# A nanobody against LINE-1 type transposase domain-containing 1

The surface our binder covers is a patchwork of helix, loop and strand, rich in arginine and lysine, with aromatic side chains among the charges. It belongs to LINE-1 type transposase domain-containing 1 from Muraenolepis orangiensis, and our sequence may represent just one domain of that protein.

Here is the target: MGPLSATDIISDPHGRDHVDDIENRSRRSNLRIVNIPEGSENGKDPVKFIAELLVECVGPDVFTEPPELERAHRSLATKPKDGKPARPFVVRFLRFQQREAALRWSRNHEVKFQGSPLRFYPDLSSALARKRAEYNGVKQALYKKGVRFRLMHPARLVVTFEAQTFTFDSPEEAQEFYKRRVAKE

And here is the starting nanobody: QVQLQESGGGLVQAGGSLKLSCTASGLISNLFAMGWFRQIARKKREFVASIGPGGERINYLDSVKGRFIISRDDAKNTLYLQMNSLKPEDTAVYYCAADEGDIDAKDWEDYEYWGQGTQVTVSS

Here is the predicted structure of the unmutated complex.
């Protein structure tokens, strides 16, 4: 690996897209947990603390044993003063299906930890937000035709058309589908 | 990142009205389907109303049609539910939900983002 300068890598659009792809793929197994009181993890391994919290707070049919977590930590912000909202935890599951199960369960049930209501959210980066915005043109075109669509994590467009489901990982492919199949109808 | 927060719940007498609000932050575009669900203890969340991008594709649970009005103000990133002629069976925790797309969905599984809920209690 000969070192290209950091400037060369930074100005290479392919390099930026590759870094964004790696970051986005690693975030699909991430969960943000909001409202865990500051200090709840003091004196404990944060990974073990969150794994045990998930067993306690998510229904026993979802986690009969602690889920495997690769990483768990507070977001990188200054610790808030008393009375201010706690920093969210960013939690990376080893298994994507366990992350999905936790998020799905939280959509149907109140999640509490020691009296504090918790909220689970997907973890989206600003780079991922920009990539998802690249679909805006085709989304508006589909919308005008009354075609159902859904932009799913990380940046995957799912279109329901003629009782069939079509999935696209790029706006270019989605736009070609629109021109070929939808615009004529 | 998208976060939703409901407000406007409370205690109201039968026949009364409430207006729920849901403020969204972190929205990337205005092409979000948004909706209201409600949950009576230990049951799954029940669909109440949905509204698509631009204020179109409005759907209601049959039992609330004519009494509830869903609307959205994209300039304020706020979803509303005007609830009129409230009945005791409308008592529930009301949740705001959102998903990026134009979906005509009545199932809670179709929505990725959720608020924490606001209690609505309708007394006899």
């Amino acid at each position: 690996m000969g070192p290209l300068s950091a400037t060369d890598i930074i100005s290479d659009p392919h390099g930026r897209d590759h870094v964004d792809d790696i970051e986005n793929r690693s975030r699909r197994s991430n969960l943000r947990i909001v409202n865990i009181p500051e200090g709840s993890e003091n004196g404990k391994d944060p990974v073990k603390f969150i794994a045990e919290l998930l067993v306690e707070c998510v229904g026993p049919d979802v986690f009969t044993e602690p889920p495997e977590l690769e990483r768990a930590h507070r977001s990188l912000a200054t610790k808030p003063k008393d009375g201010k909202p706690a920093r969210p935890f960013v939690v990376r599951f080893l298994r994507f299906q366990q992350r999905e199960a936790a998020l799905r369960w939280s959509r149907n049930h109140e999640v509490k930890f020691q009296g504090s209501p918790l909220r689970f959210y997907p973890d989206l980066s600003s780079a991922l937000a920009r990539k998802r915005a690249e679909y805006n043109g085709v989304k508006q075109a589909l919308y005008k035709k009354g075609v159902r669509f859904r932009l799913m994590h990380p940046a995957r467009l799912v279109v329901t058309f003629e009782a069939q489901t079509f999935t696209f990982d790029s706006p270019e492919e989605a736009q070609e589908f629109y021109k070929r199949r939808v615009a004529k109808e | 990142q998208v976060q939703l927060q409901e407000s406007g719940g409370g205690l109201v007498q039968a026949g009364g009205s409430l207006k729920l609000s849901c403020t969204a932050s972190g929205l990337i575009s205005n092409l979000f389907a948004m909706g209201w669900f409600r949950q009576i203890a230990r049951k799954k969340r029940e669909f109440v109303a949905s509204i698509g991008p631009g204020g179109e594709r409005i759907n209601y649970l049959d039992s609330v049609k004519g009494r509830f009005i869903i609307s959205r103000d994209d300039a304020k990133n706020t979803l509303y539910l005007q609830m009129n002629s409230l009945k005791p069976e409308d008592t529930a925790v009301y949740y705001c939900a959102a998903d990026e797309g134009d979906i005509d969905a009545k199932d809670w599984e179709d929505y990725e983002y959720w608020g924490q809920g606001t209690q609505v209690t309708v007394s006899s």

We number residues sequentially along each chain, without an antibody numbering scheme. Every structure and outcome here comes from computation, and none from an affinity measurement.

At the start, the binder's CDR1 loop lies against the target's helical residues A133, K139 and Q140, while CDR2 meets Y143. CDR3 runs along the target's F149 to L151 strand and reaches R107. We compare each design with the parent sequence, meaning the best one so far.

## CDR2 and the helix around Y143

We begin with P to W at position 53, in CDR2. With this substitution, the binder is expected to bind more tightly. Proline already rests against the target's Y143 and hydrogen bonds to it through the backbone. Tryptophan keeps both interactions and extends to Q140, so its broad ring plausibly covers more of the helix. Nearby, the binder's F32 comes to lie against K139 as L31 lets go. This design becomes the parent sequence.

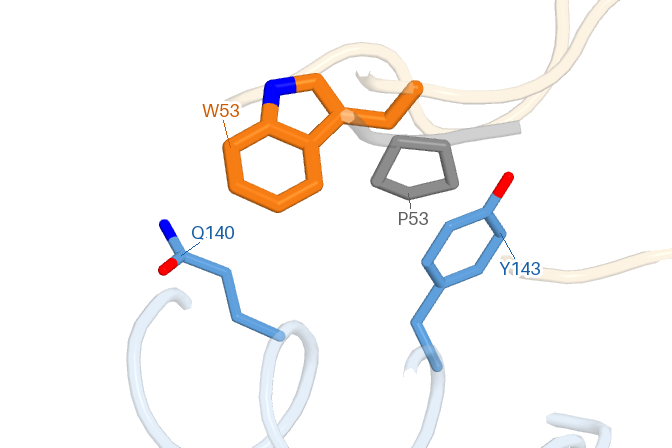
P to W at position 53 beside the target's Q140 and Y143, with the old side chain in gray, the new one in orange and target residues in blue. Each close-up shows one of several predicted models, with close polar atoms joined by dashes; only those that persist from model to model count as bonds in the text.

Next door, we try G to F at position 52. Assuming the binder acquires this ring, the predicted complex is less stable. Glycine only grazes the target's Y143, and phenylalanine packs against it, but the binder's R57 loses its hydrogen bond to that tyrosine's backbone. The added bulk may disturb its neighbors, and we keep glycine.

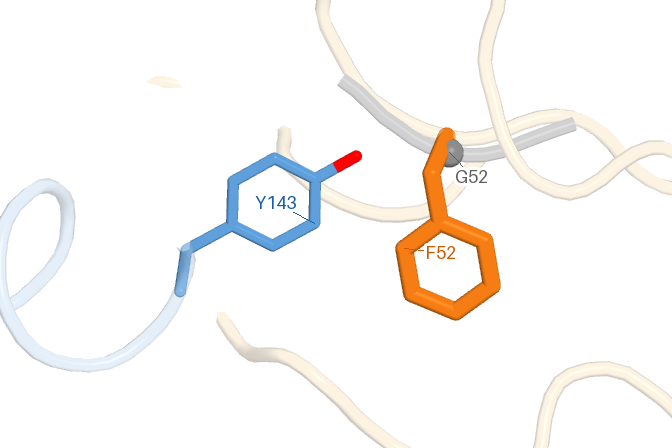
G to F at position 52, with the target's Y143.

## CDR3, CDR1 and the F149 to L151 strand

Now take E to P at position 100, in CDR3. Its modelled effect is to weaken binding. Glutamate forms a salt bridge with the target's R132 and a backbone hydrogen bond to K139. Proline keeps the hydrogen bond and touches L151, but it has no charge to offer R132, which pairs with the binder's E112 instead. Backbone bonds to the target's R107 also disappear. Either the lost charge or proline's rigidity could be responsible, and glutamate stays.

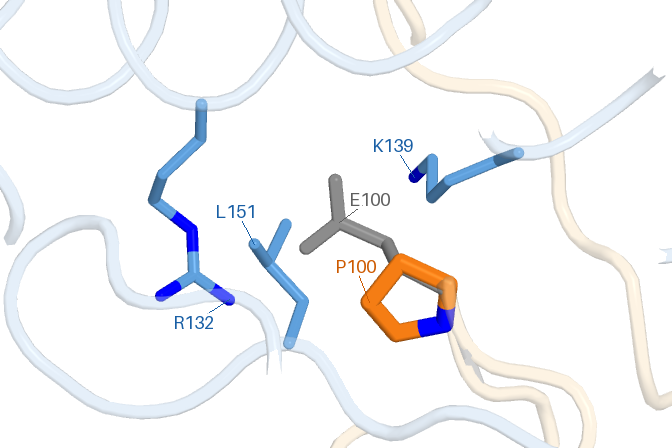
E to P at position 100, with the target's R132, K139 and L151.

In CDR1, we make S to N at position 29. Predicted binding is, tentatively, unchanged. Both small polar residues sit against the target's A133, so the amide seems to add little. Some CDR3 contacts with R107 and P122 fall away without evident cost. We keep serine.

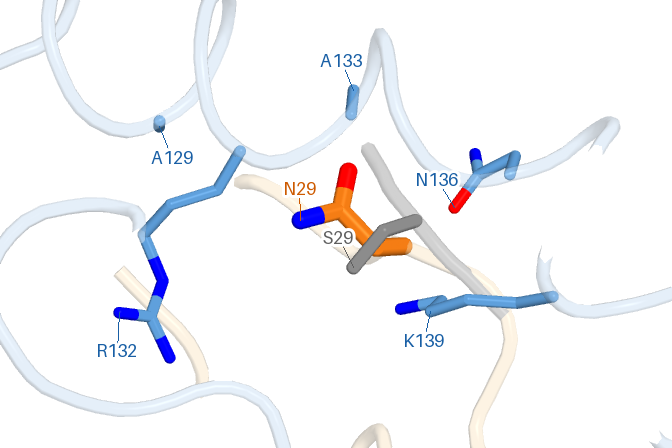
S to N at position 29, with the target's A129, R132, A133, N136 and K139.

Back in CDR3, consider G to I at position 101. If this substitution is made, binding is predicted to be far poorer. Glycine just brushes the target's F149 and R150, and with isoleucine the binder cannot be placed reliably at all. There are no new contacts to inspect, but a bulky, branched side chain may not fit so close to the strand. We leave it behind.

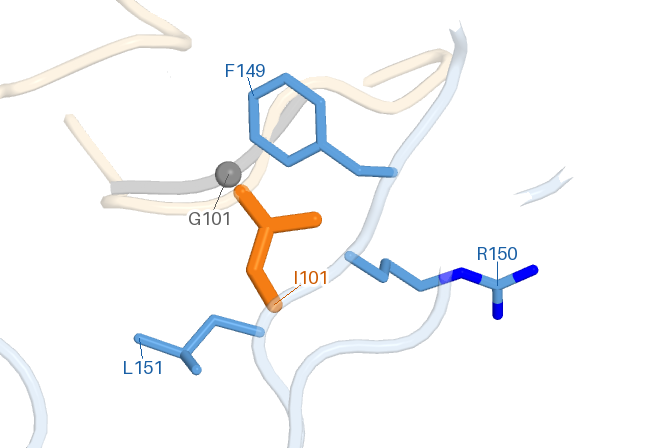
G to I at position 101, with the target's F149, R150 and L151.

Further along CDR3 comes Y to F at position 111. With it, the binder is expected to bind about as tightly as before. Tyrosine hydrogen bonds to the target's R107 through its backbone, whereas phenylalanine makes only glancing contact. Neither that bond nor the hydroxyl appears essential, and the parent sequence stands.

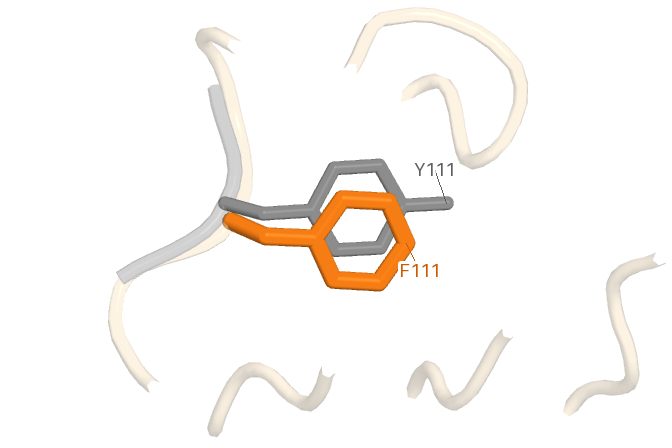
Y to F at binder position 111, with no target residue close enough to be drawn.

The next design has G to S at position 101. Assuming the binder takes on serine, the modelled complex is more stable. Where glycine hardly reaches the target, serine nestles against F149 and R150 and hydrogen bonds to the backbone of L151. A small hydroxyl-bearing side chain seems to fit where isoleucine does not. The whole binder also shifts: its N30 gains hydrogen bonds to the target's N136 and Q140, while its Q1 leaves R32 and L124. The benefit may therefore be spread across the interface. This is our new parent sequence.

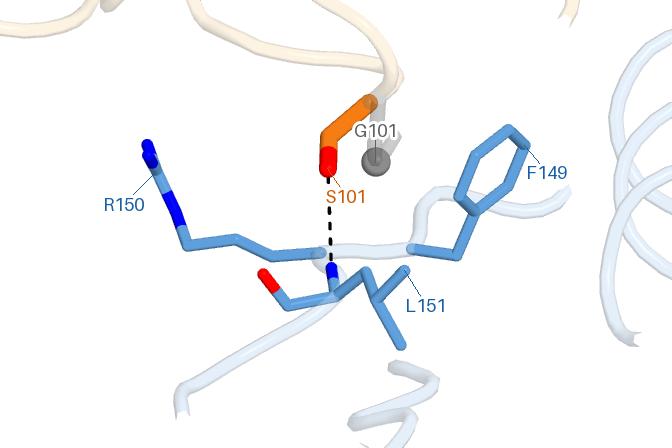
G to S at position 101, with the target's F149, R150 and L151.

Now we reverse a CDR3 charge, with K to D at position 106. The computed effect is to leave binding much as it is. Neither residue makes lasting contact with the target, which probably explains the indifference, although the binder's D104 does gain a salt bridge to R148. We retain lysine.

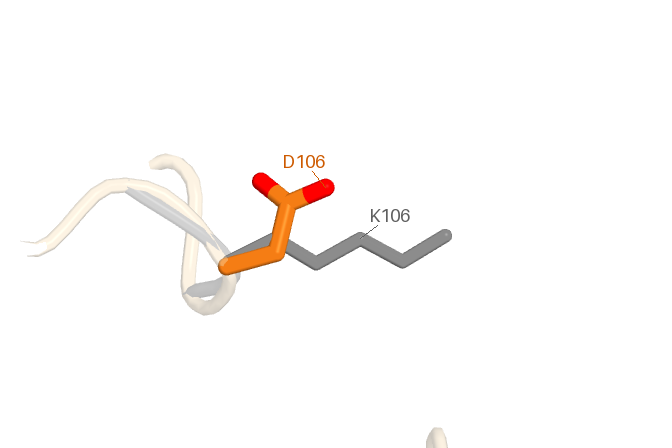
K to D at position 106, with the old binder laid onto the new pose and no target residue near enough to draw.

Then come two substitutions together, N to Y at position 30 and S to E at position 101. Binding after the pair is predicted to be greatly reduced. In the parent sequence, N30 hydrogen bonds to the target's N136 and Q140, and S101 to the L151 backbone. With both enlarged, no dependable binding arrangement emerges. Crowding at either site is plausible, but we cannot separate the two, and neither is kept.

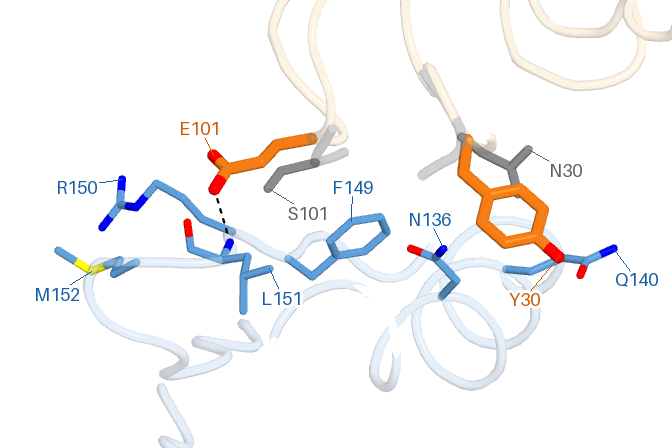
S to E at position 101 and N to Y at position 30, with the target's N136, Q140, F149, R150, L151 and M152.

## The G146 to R148 loop and its neighbors

Our next design combines I to T at position 28 with D to F at position 102. If both are made, binding is expected to be better. In CDR1, threonine largely gives up isoleucine's contacts with the target's A129 and A133. In CDR3, aspartate lies against Y143, R148 and F149 and forms a salt bridge with R148. Phenylalanine sacrifices that bridge, keeps the packing and the backbone hydrogen bond to F149, and adds G146 and V147. Filling this corner between helix and strand is an attractive explanation, though we never see either substitution alone. Both enter the parent sequence.

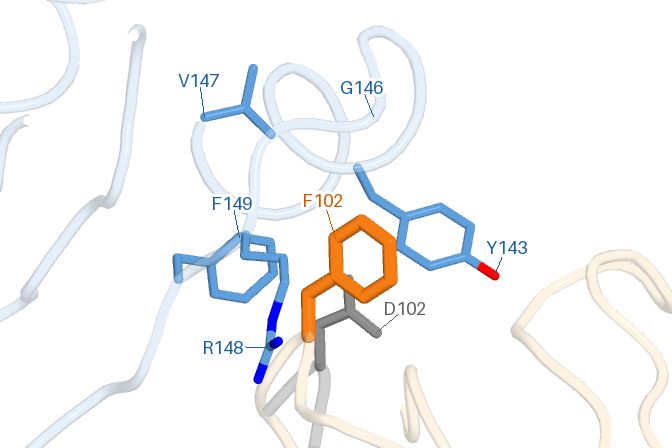
D to F at position 102, with the target's Y143, G146, V147, R148 and F149.

We follow with F to L at position 102. With leucine, the binder is expected to bind much less tightly. It preserves the backbone bond and most of the packing, losing only the target's V147, and the binder's D99 even gains a salt bridge to R150. So modest a change in contacts hardly explains so large a drop. Perhaps a flat ring fits this corner in a way that a branched chain cannot. Phenylalanine stays.

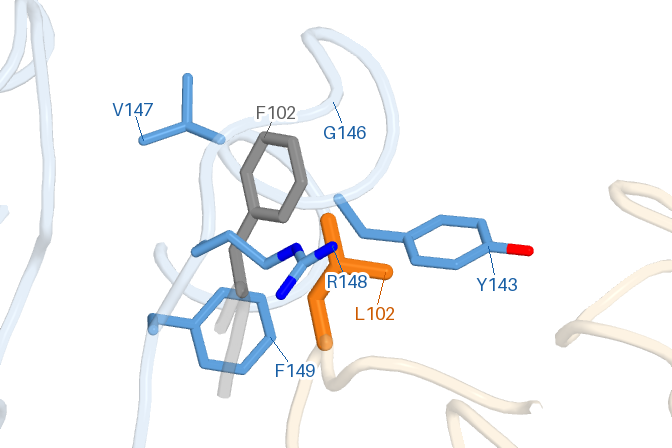
F to L at position 102, with the target's Y143, G146, V147, R148 and F149.

What about going back, with S to G at position 101? Assuming this reversal, the predicted complex is about as stable as before. Glycine loses the hydrogen bond to the target's L151 and scarcely meets F149. Meanwhile, the binder's I103 settles against R150, and T28 replaces N30 in bonding to N136. Serine's earlier advantage thus seems to depend on the surrounding sequence, but it remains in the parent.

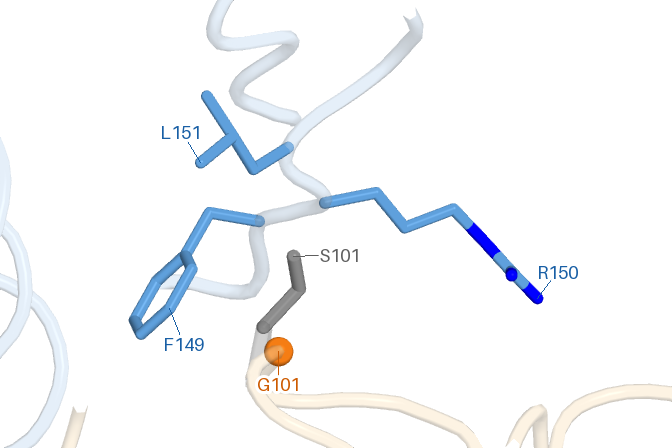
S to G at position 101, with the target's F149, R150 and L151.

## The flanks of the interface

Near the end of CDR3, we try E to D at position 112. In the model, this leaves binding essentially as it is. Glutamate only skims the target's R107 and P122, while the shorter aspartate forms salt bridges with R107 and R150. Such pairs may earn little if they are exposed to water, which competes for both charges. We keep glutamate.

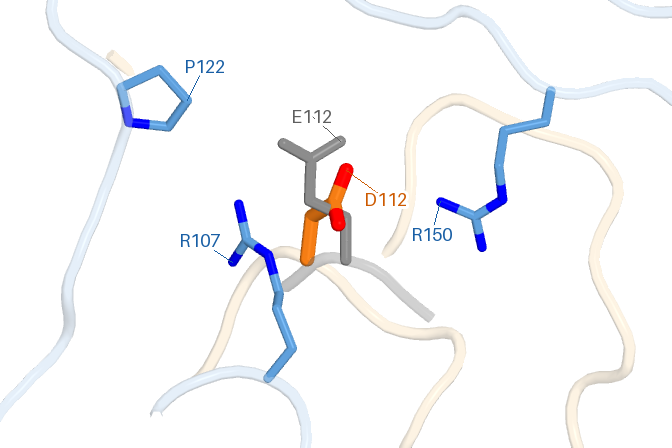
E to D at position 112, with the target's R107, P122 and R150.

In CDR1, we make T to N at position 28. Predicted binding is sharply reduced. Threonine has only a faint contact with the target's A133, yet with asparagine the binder finds no convincing position. The contacts do not explain this. Threonine and the original isoleucine both branch close to the backbone, which might help shape the loop, but that is conjecture. Threonine stays.

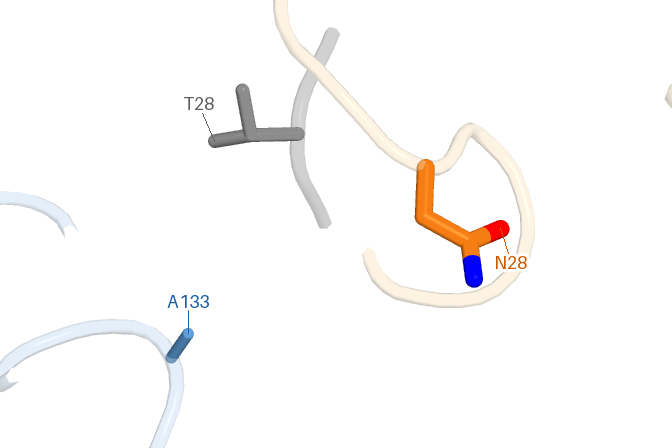
T to N at position 28, with the target's A133.

Next we pair T to W at position 28 with E to W at position 56. If these are made, modelled binding is poorer. W28 loses even threonine's light touch on the target. In CDR2, W56 packs against Y143 and K144, where glutamate merely brushed Y143. However, the binder's S29 and N30 lose hydrogen bonds to K139, N136 and Q140. A loosened CDR1 may outweigh the new packing, though we cannot blame either tryptophan alone. Neither is carried forward.

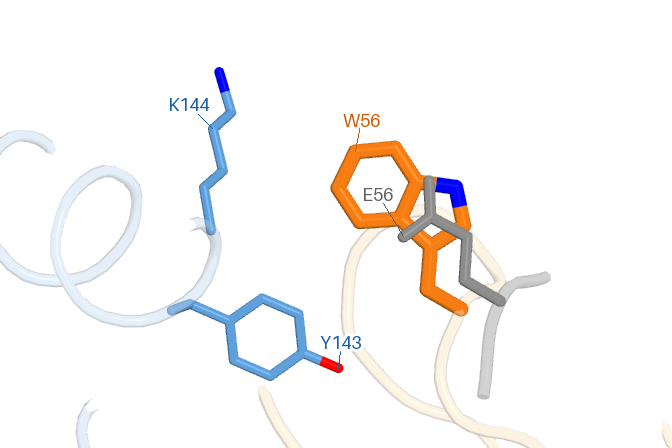
E to W at position 56, with the target's Y143 and K144.

Another design joins R to G at position 57, in CDR2, with I to V at position 103, in CDR3. With these, the binder is expected to bind less tightly. Arginine lies against the target's Y143 and hydrogen bonds to its backbone, and glycine does neither. Valine, like isoleucine, stays at the fringe of R148 and R150. The binder's W53 also loses contact with K144. Losing arginine looks the likelier cause, but it is not tested alone. The parent sequence stands.

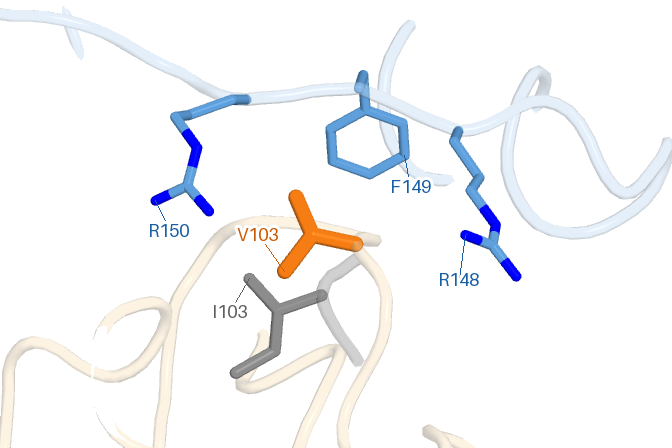
I to V at position 103, with the target's R148, F149 and R150.

Returning to CDR3, we make F to Y at position 102. Assuming tyrosine here, the predicted complex is about as stable as before. It reproduces phenylalanine's contacts, including the target's V147 and the backbone bond to F149. This supports the idea that the ring matters and the hydroxyl is merely tolerated. We keep phenylalanine.

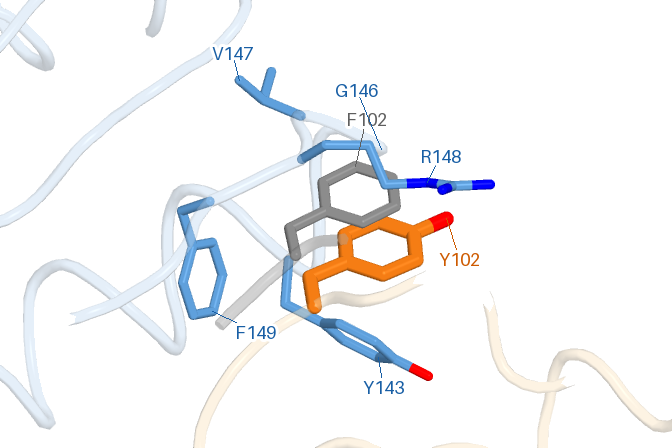
F to Y at position 102, with the target's Y143, G146, V147, R148 and F149.

## What this surface asks of a binder

The best design overall carries T28, W53, S101 and F102. It is predicted to bind far better than the starting nanobody, although its modelled interface is only moderately certain.

Here is its sequence: QVQLQESGGGLVQAGGSLKLSCTASGLTSNLFAMGWFRQIARKKREFVASIGWGGERINYLDSVKGRFIISRDDAKNTLYLQMNSLKPEDTAVYYCAADESFIDAKDWEDYEYWGQGTQVTVSS

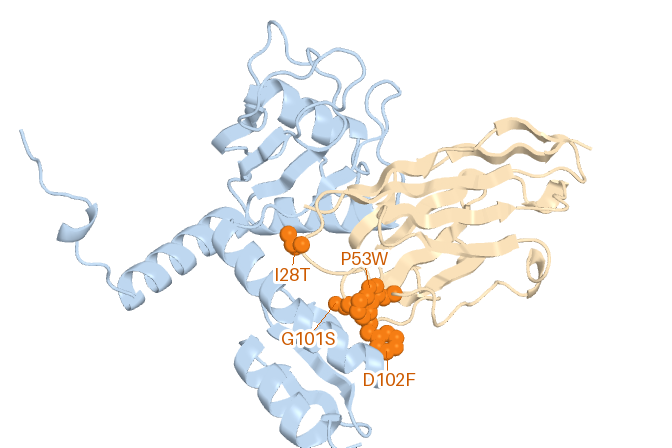
The whole final complex, with the target in pale blue, the binder in pale orange and the side chains that differ from the start as orange spheres.

The predictions favor a binder that surrounds the target's Y143 with well-placed rings: tryptophan at position 53, against the helix, and phenylalanine or tyrosine at position 102, reaching across the loop to F149. They favor a small residue at position 101, serine or glycine, beside the strand, and glutamate over proline at position 100. The binder's R57 on Y143 and its N30 on N136 and Q140 look worth preserving, though the evidence comes from paired substitutions. At position 28, threonine is favored over asparagine despite its scant contact.

The predictions discourage bulk at positions 52 and 101, and leucine in place of the ring at position 102. And although this surface is rich in positive charge, the extra salt bridges that come with aspartate at position 106 or 112 bring no clear computed gain. Close fit around Y143 and the neighboring strand appears to matter more.